Mutating a minibinder against dephospho-CoA kinase

Our target was dephospho-CoA kinase from Bacillaceae.

Target sequence: MTVKIALLGEIRAGKDTVANLIDTHLNTGDTVFMAFADEIHKVIKQYFPEAYLEGKPRRFLQEIGQAFRRLNPDIWINKLFNSERYTTAIEQSQHIIITDVRQPNEAIRLKLEGFTIIKVTADEGIRLARATAKGDDFKVSDFYHETELAIQHCHYDVVIDNSSTVEALEKRVAEVIEEVATNGK

Starting binder: MNYAAAEAAGMTPEEYFDKEYVFMQMLTDVLKAGKPEEKKQKIVAYLRENGLDYYVTKYYDKL

Predicted structure:
């Protein structure tokens, strides 16, 4: 049974960890990882490749992302779902994990495309500790840039809490994915 | 975020997001029920009455 999962969550909640645990549980070797931001990265790499010299260009992603959305609110959504990578994944019945749901219109389109939206959560203190452990020019304001009003208003189907042990997380992920695979027919 | 749609509807972003949240709840319920036509009509009416006509125009055939 092909599984389509989208991950919603605040900064440092552990979405990448959850995505990897899902892939491991499915154990196919050909799960496709995608992000709406991949389409924004393509534009930045074409016109501002120097933006990547110091790591992830968060300001460029925000500015270009929002500027294009003001002209067409679905531009990045349409780019992902019309992409050859998405179309091929559907044709080949590959499992799909979309990792960066942040906007209500993204969540709406994902439901219409048959995705299960999983909210990944972690206690604020734990998320801050994870960000601080990176050990560089972290700022509290940077932490809250990704905790936006839009994320708080995205509807989701199920919650996975990442505030406890890795073993508890693995067990919870397995439970959720088994439920999705059984009920997603 | 769809700021242009919120502005056109005369809403703050937060008001618009609240209405999108309710739409998502309704949509999730309809998809679980196998998309009965009565529930589609209720969603379309909700969208039109709440300034979310954009979603009717864009996705009518998918609702």
């Amino acid at each position: 049974m092909t599984v389509k999962i989208a991950l919603l969550g605040e900064i440092r909640a552990g979405k990448d960890t959850v995505a990897n645990l899902i892939d491991t549980h499915l154990n196919t070797g050909d799960t496709v990882f995608m992000a709406f931001a991949d389409e924004i990265h393509k534009v930045i790499k074409q016109y501002f490749p120097e933006a990547y010299l110091e790591g992830k260009p968060r300001r460029f992603l925000q500015e270009i992302g929002q500027a294009f959305r003001r002209l067409n609110p679905d531009i990045w959504i349409n780019k992902l779902f019309n992409s050859e990578r998405y179309t091929t994944a559907i044709e080949q019945s590959q499992h799909i994990i979309i990792t960066d749901v942040r906007q209500p219109n993204e969540a709406i389109r994902l439901k219409l495309e048959g995705f299960t939206i999983i909210k990944v959560t972690a206690d604020e203190g734990i998320r801050l500790a994870r960000a601080t452990a990176k050990g560089d020019d972290f700022k509290v304001s940077d932490f809250y840039h990704e905790t936006e009003l839009a994320i708080q208003h995205c509807h989701y189907d199920v919650v996975i809490d990442n505030s406890s042990t890795v073993e508890a997380l693995e067990k919870r992920v397995a439970e959720v994915i088994e439920e999705v695979a059984t009920n997603g027919k | 975020m769809n700021y242009a749609a919120a502005e056109a509807a005369g809403m703050t972003p937060e008001e618009y997001f609240d209405k999108e949240y309710v739409f998502m709840q309704m949509l999730t319920d309809v998809l679980k029920a196998g998309k009965p036509e009565e529930k589609k009509q209720k969603i379309v009416a909700y969208l039109r009455e709440n300034g979310l006509d954009y979603y009717v125009t864009k996705y009518y055939d998918k609702l």

Every structure and every effect on binding described here was predicted by computer rather than measured.

1. We began with Y59Q, in helix 4 of the binder, where the tyrosine lay against target R109 and L112. The predicted consequence was weakened binding. The mutant could not be placed reliably on the target, but a plausible reading was that glutamine lacked the ring's broad packing surface.

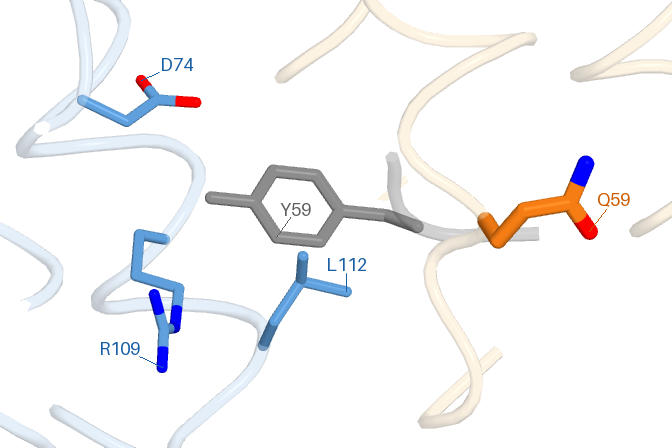
Y59Q beside target D74, R109 and L112, with the old side chain in gray, the new one in orange and target residues in blue. In every panel, a dashed line is a polar contact in that particular model; a bond that most other predictions lack is treated as absent in the text.

2. Back on the starting design, Y55L replaced a tyrosine one turn earlier that touched target I108. Modelled in complex with the target, this mutant was seemingly a weaker binder. Its position was uncertain, though the result suggested that a hydrophobic side chain needed the right shape and reach here.

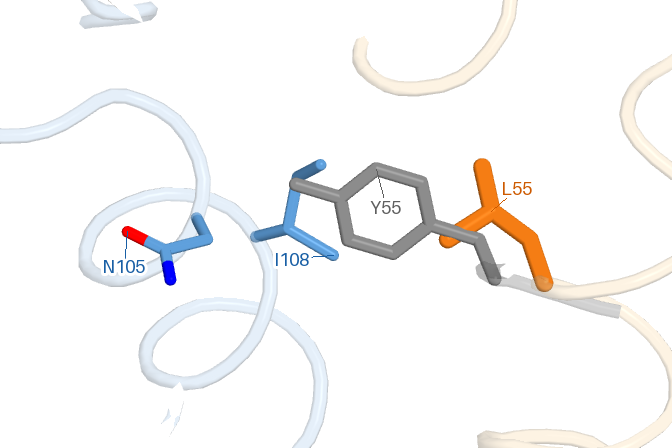
Y55L, with target N105 and I108.

3. Next came F23L, in helix 2, where the phenylalanine also rested on target I108. The mutation made predicted binding much weaker, and we kept the starting design. No dependable complex emerged; perhaps the smaller leucine could not fill the space the ring had occupied.

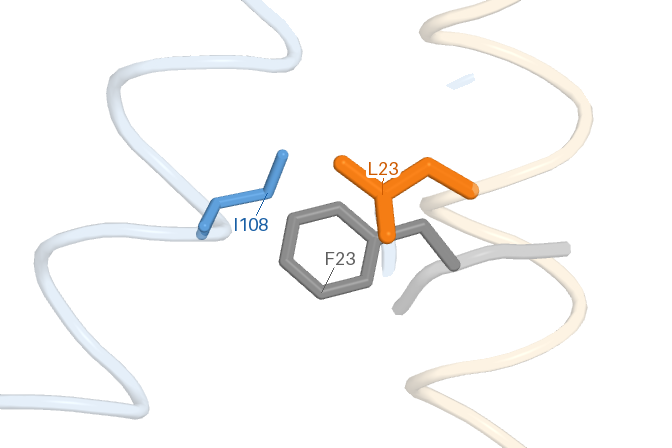
F23L next to target I108.

4. Y54H changed a helix 4 tyrosine that both leaned on target D74 and hydrogen-bonded to it. The computed consequence was roughly preserved binding, and the mutation was not adopted. Histidine made no consistent contact with the target, so the tyrosine's interactions probably contributed little.

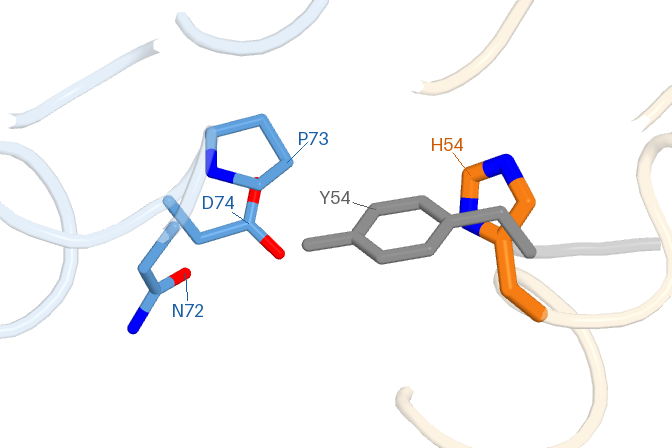
Y54H near target N72, P73 and D74.

5. M24Q put an amide into helix 2, where methionine had sat among target A107, I108, K111 and H155. In the model, this mutant appeared to be a far stronger binder, and it became the best design so far. The glutamine fitted against target I108, C154 and H155 and hydrogen-bonded to the backbone of H153 and H155. The likely advantage was that a side chain of similar length could now satisfy polar backbone groups in the target's loop.

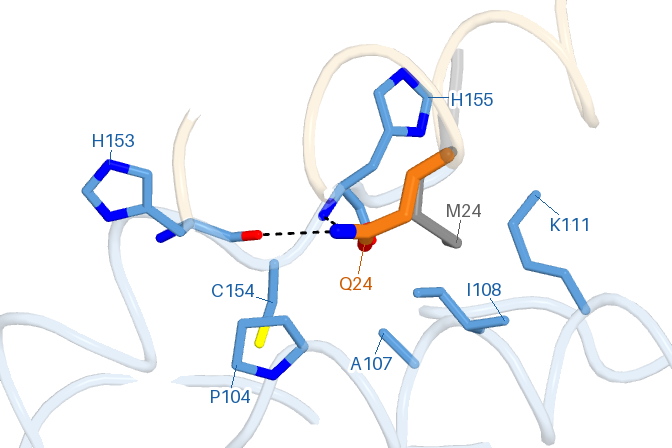
M24Q among target A107, I108, K111, H153, C154 and H155.

6. With Q24 in place, we tried F17W/F23I in helix 2. Binder F17 had contacted target P104, L149, A150 and H153, while binder F23 met target I108. Together the mutations made predicted binding much weaker, and both were dropped. There was no trustworthy structure to inspect. Tryptophan may have been too bulky, or isoleucine a poor substitute for a ring, but we could not separate the two.

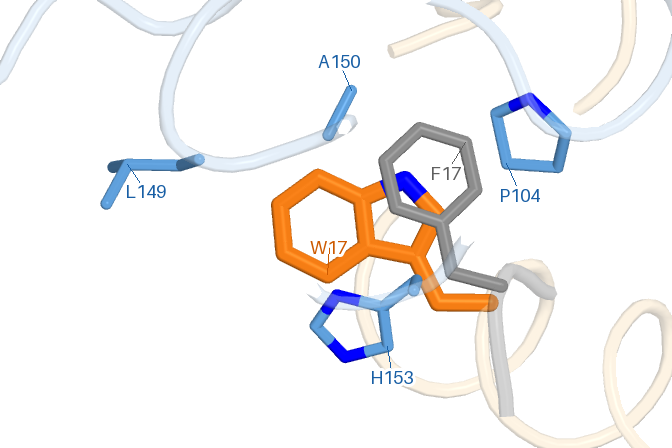
F17W, with target P104, L149, A150 and H153.

7. M1Q altered the binder's opening loop, where methionine touched target E146 and made backbone hydrogen bonds to target Q66 and Q103. The predicted consequence was strengthened binding, so M1Q joined M24Q in the best design so far. The new glutamine hydrogen-bonded to the backbone of target E146 and lay against A150. A polar side chain may have suited this chain end better.

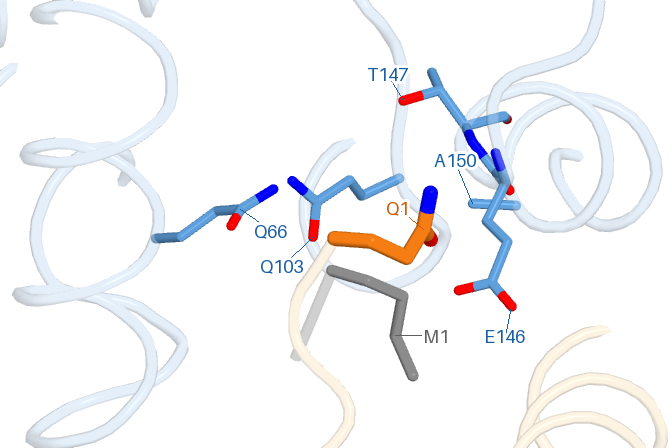
M1Q near target Q66, Q103, E146 and A150.

8. F23R exchanged the ring on target I108 for a positively charged side chain. Modelled with the target, the mutant looked like a far weaker binder, and we set it aside. Its placement was unreliable. Taken with leucine, and less directly with the isoleucine double mutant, this pointed to a need for phenylalanine's flat, nonpolar shape.

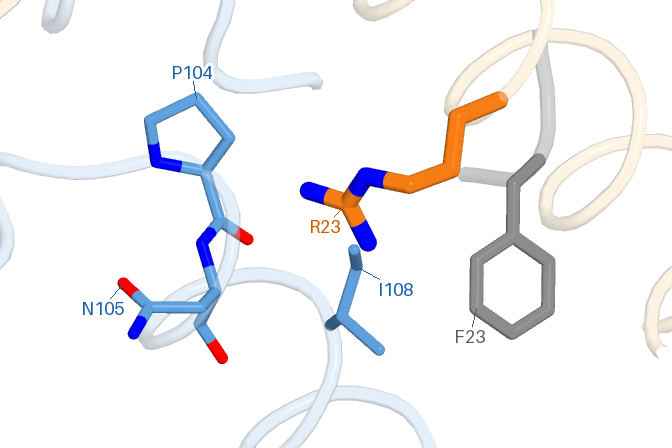
F23R, overlaid on the earlier design's pose, with target P104, N105 and I108.

9. Y21E replaced the helix 2 tyrosine that lay along target H153, C154 and H155. It made computed binding much weaker and was not kept. No clear bound arrangement was found. Presumably a small, charged carboxylate could not cover that loop as an aromatic ring did.

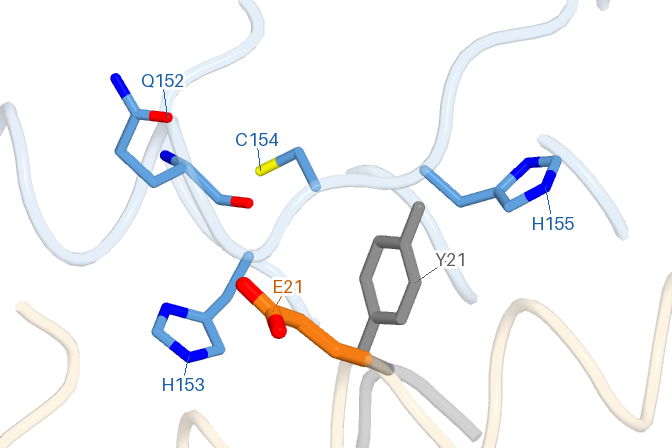
Y21E, overlaid on the earlier design's pose, with target H153, C154 and H155.

10. L27Y enlarged a helix 2 leucine that touched target K111 and L112. The predicted consequence was greatly weakened binding, so leucine stayed. Tyrosine reached the same two residues, and binder Q25 gained a hydrogen bond to target H155. However, binder Y21 lost touch with that histidine, and binder K58 lost its packing and salt bridge with target D74. The larger ring may have shifted the wider interface.

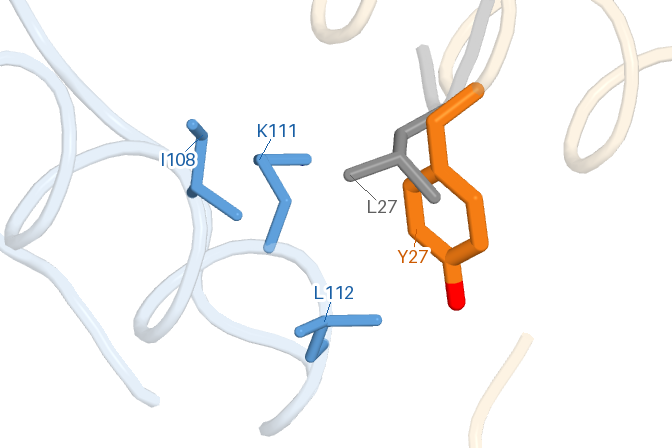
L27Y beside target I108, K111 and L112.

11. N2E/E20L paired a loop mutation with one in helix 2. Binder N2 had touched target R69 and P73 and hydrogen-bonded to the R69 backbone; binder E20 had rested on target P104 and I108. As modelled, this mutant was seemingly a weaker binder, and neither change was retained. The new glutamate contacted and hydrogen-bonded to target N105 instead, while leucine kept both partners of position 20. Losing the loop's old contacts might have been the cost, although either mutation could have been responsible.

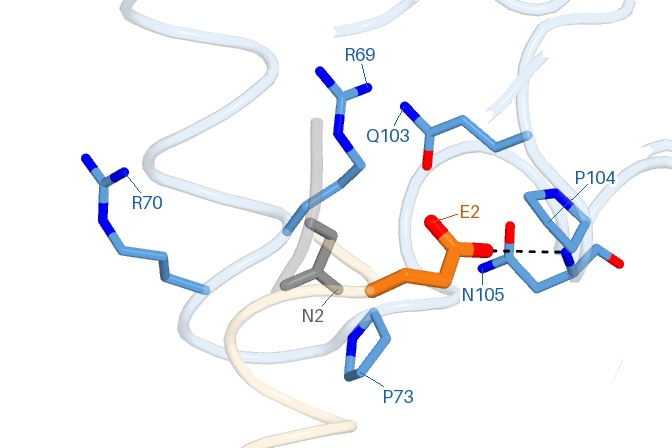
N2E, with target R69, P73 and N105.

12. E20W then changed that glutamate alone, over target P104 and I108. It made predicted binding much weaker and was discarded. The complex was too uncertain to show new contacts, but tryptophan may have been too large to fit between the facing helices.

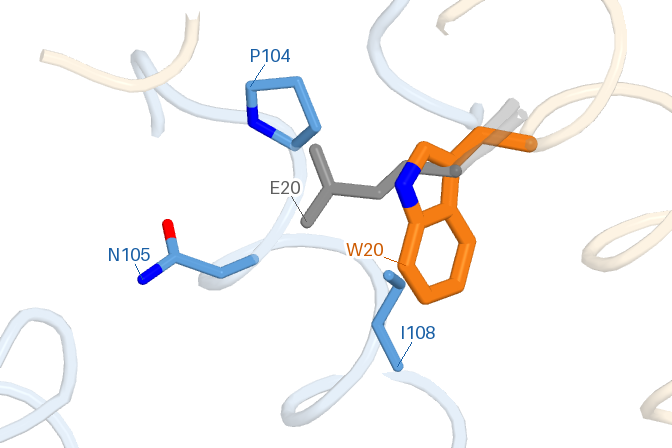
E20W next to target P104, N105 and I108.

13. K58N shortened a helix 4 lysine that lay against target D74, formed a salt bridge with it and hydrogen-bonded to target N78. The expected consequence was essentially preserved binding, and the best design so far stood. Asparagine found no lasting partner on the target, while binder Y59 gained a hydrogen bond to target D74. That bond may have compensated, or the salt bridge may have been worth little.

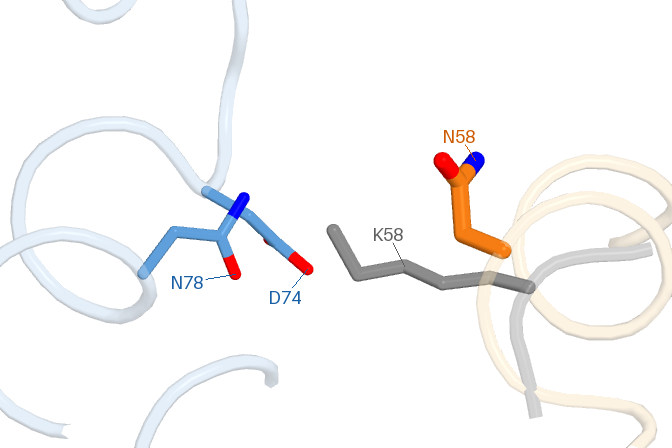
K58N near target D74 and N78.

14. D18R/T28D changed two sites in helix 2. Binder D18 had hydrogen-bonded to target H153; binder T28 had touched target H155 and hydrogen-bonded to it and to K111. The modelled mutant was seemingly a stronger binder, and both mutations entered the best design so far. Arginine now lay against target H153 and aspartate against H155, but without those hydrogen bonds. The aspartate also sat near the like charge of target D157, and binder E20 lost contact with target I108. These contacts did not explain the gain, and neither mutation could be credited alone.

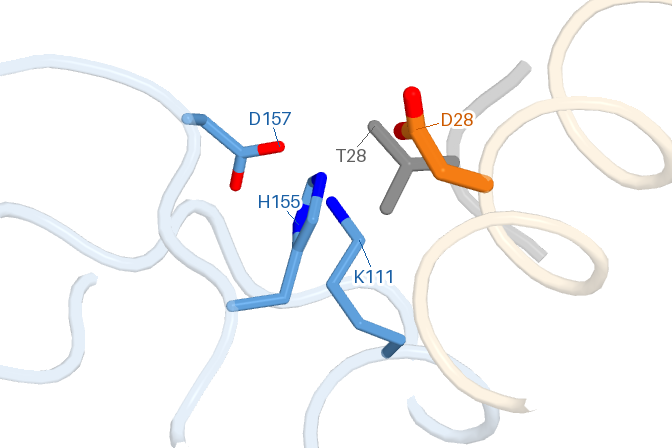
T28D among target K111, H155 and D157.

15. L31D put an acid in place of the helix 2 leucine resting on target K111. It made predicted binding far weaker, and we kept leucine. The model gave no reliable placement. Leucine had probably used the lysine's hydrocarbon stem, whereas aspartate would have offered less packing and added negative charge near target D157.

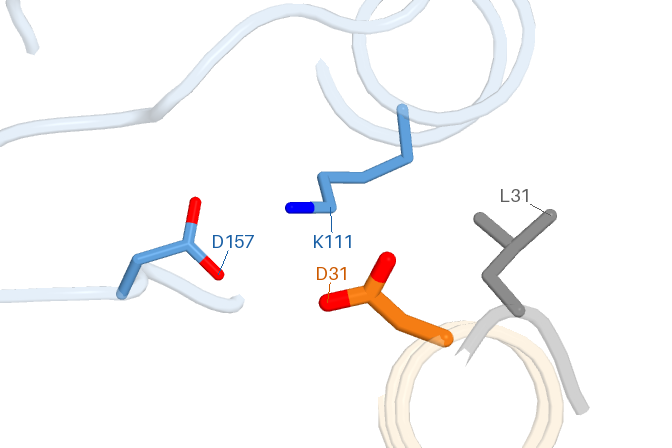
L31D, overlaid on the earlier design's pose, with target K111 and D157.

The best design overall carried M1Q/D18R/M24Q/T28D. It was predicted to bind far better than the start, and its interface was modelled with confidence.

Final binder: QNYAAAEAAGMTPEEYFRKEYVFQQMLDDVLKAGKPEEKKQKIVAYLRENGLDYYVTKYYDKL

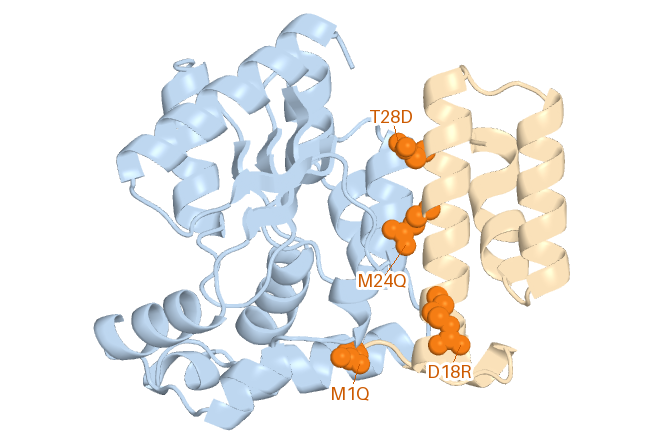
The whole final complex, with the target in pale blue, the binder in pale orange and the side chains changed by M1Q/D18R/M24Q/T28D as orange spheres.

So what did this target want from a binder? The predictions favored aromatic and nonpolar packing on the target helix bearing I108, K111 and L112, supplied by binder F23, Y55 and Y59 and the leucines at 27 and 31. On the neighboring surface, they favored binder Y21 along target H153 to H155. Binder F17 also packed broadly, although it was never changed alone.

The clearest predicted gain came from glutamine at binder position 24, hydrogen-bonding to the target's backbone. Glutamine at position 1 helped too, though its contacts did not persist in the final model, and R18 and D28 were favored as a pair. Binder positions 54 and 58 each tolerated the one substitution tried. The predictions argued against trading the rings at 21, 23, 55 and 59 for smaller or charged side chains, placing bulky aromatics at 20 or 27, and putting an acid at 31.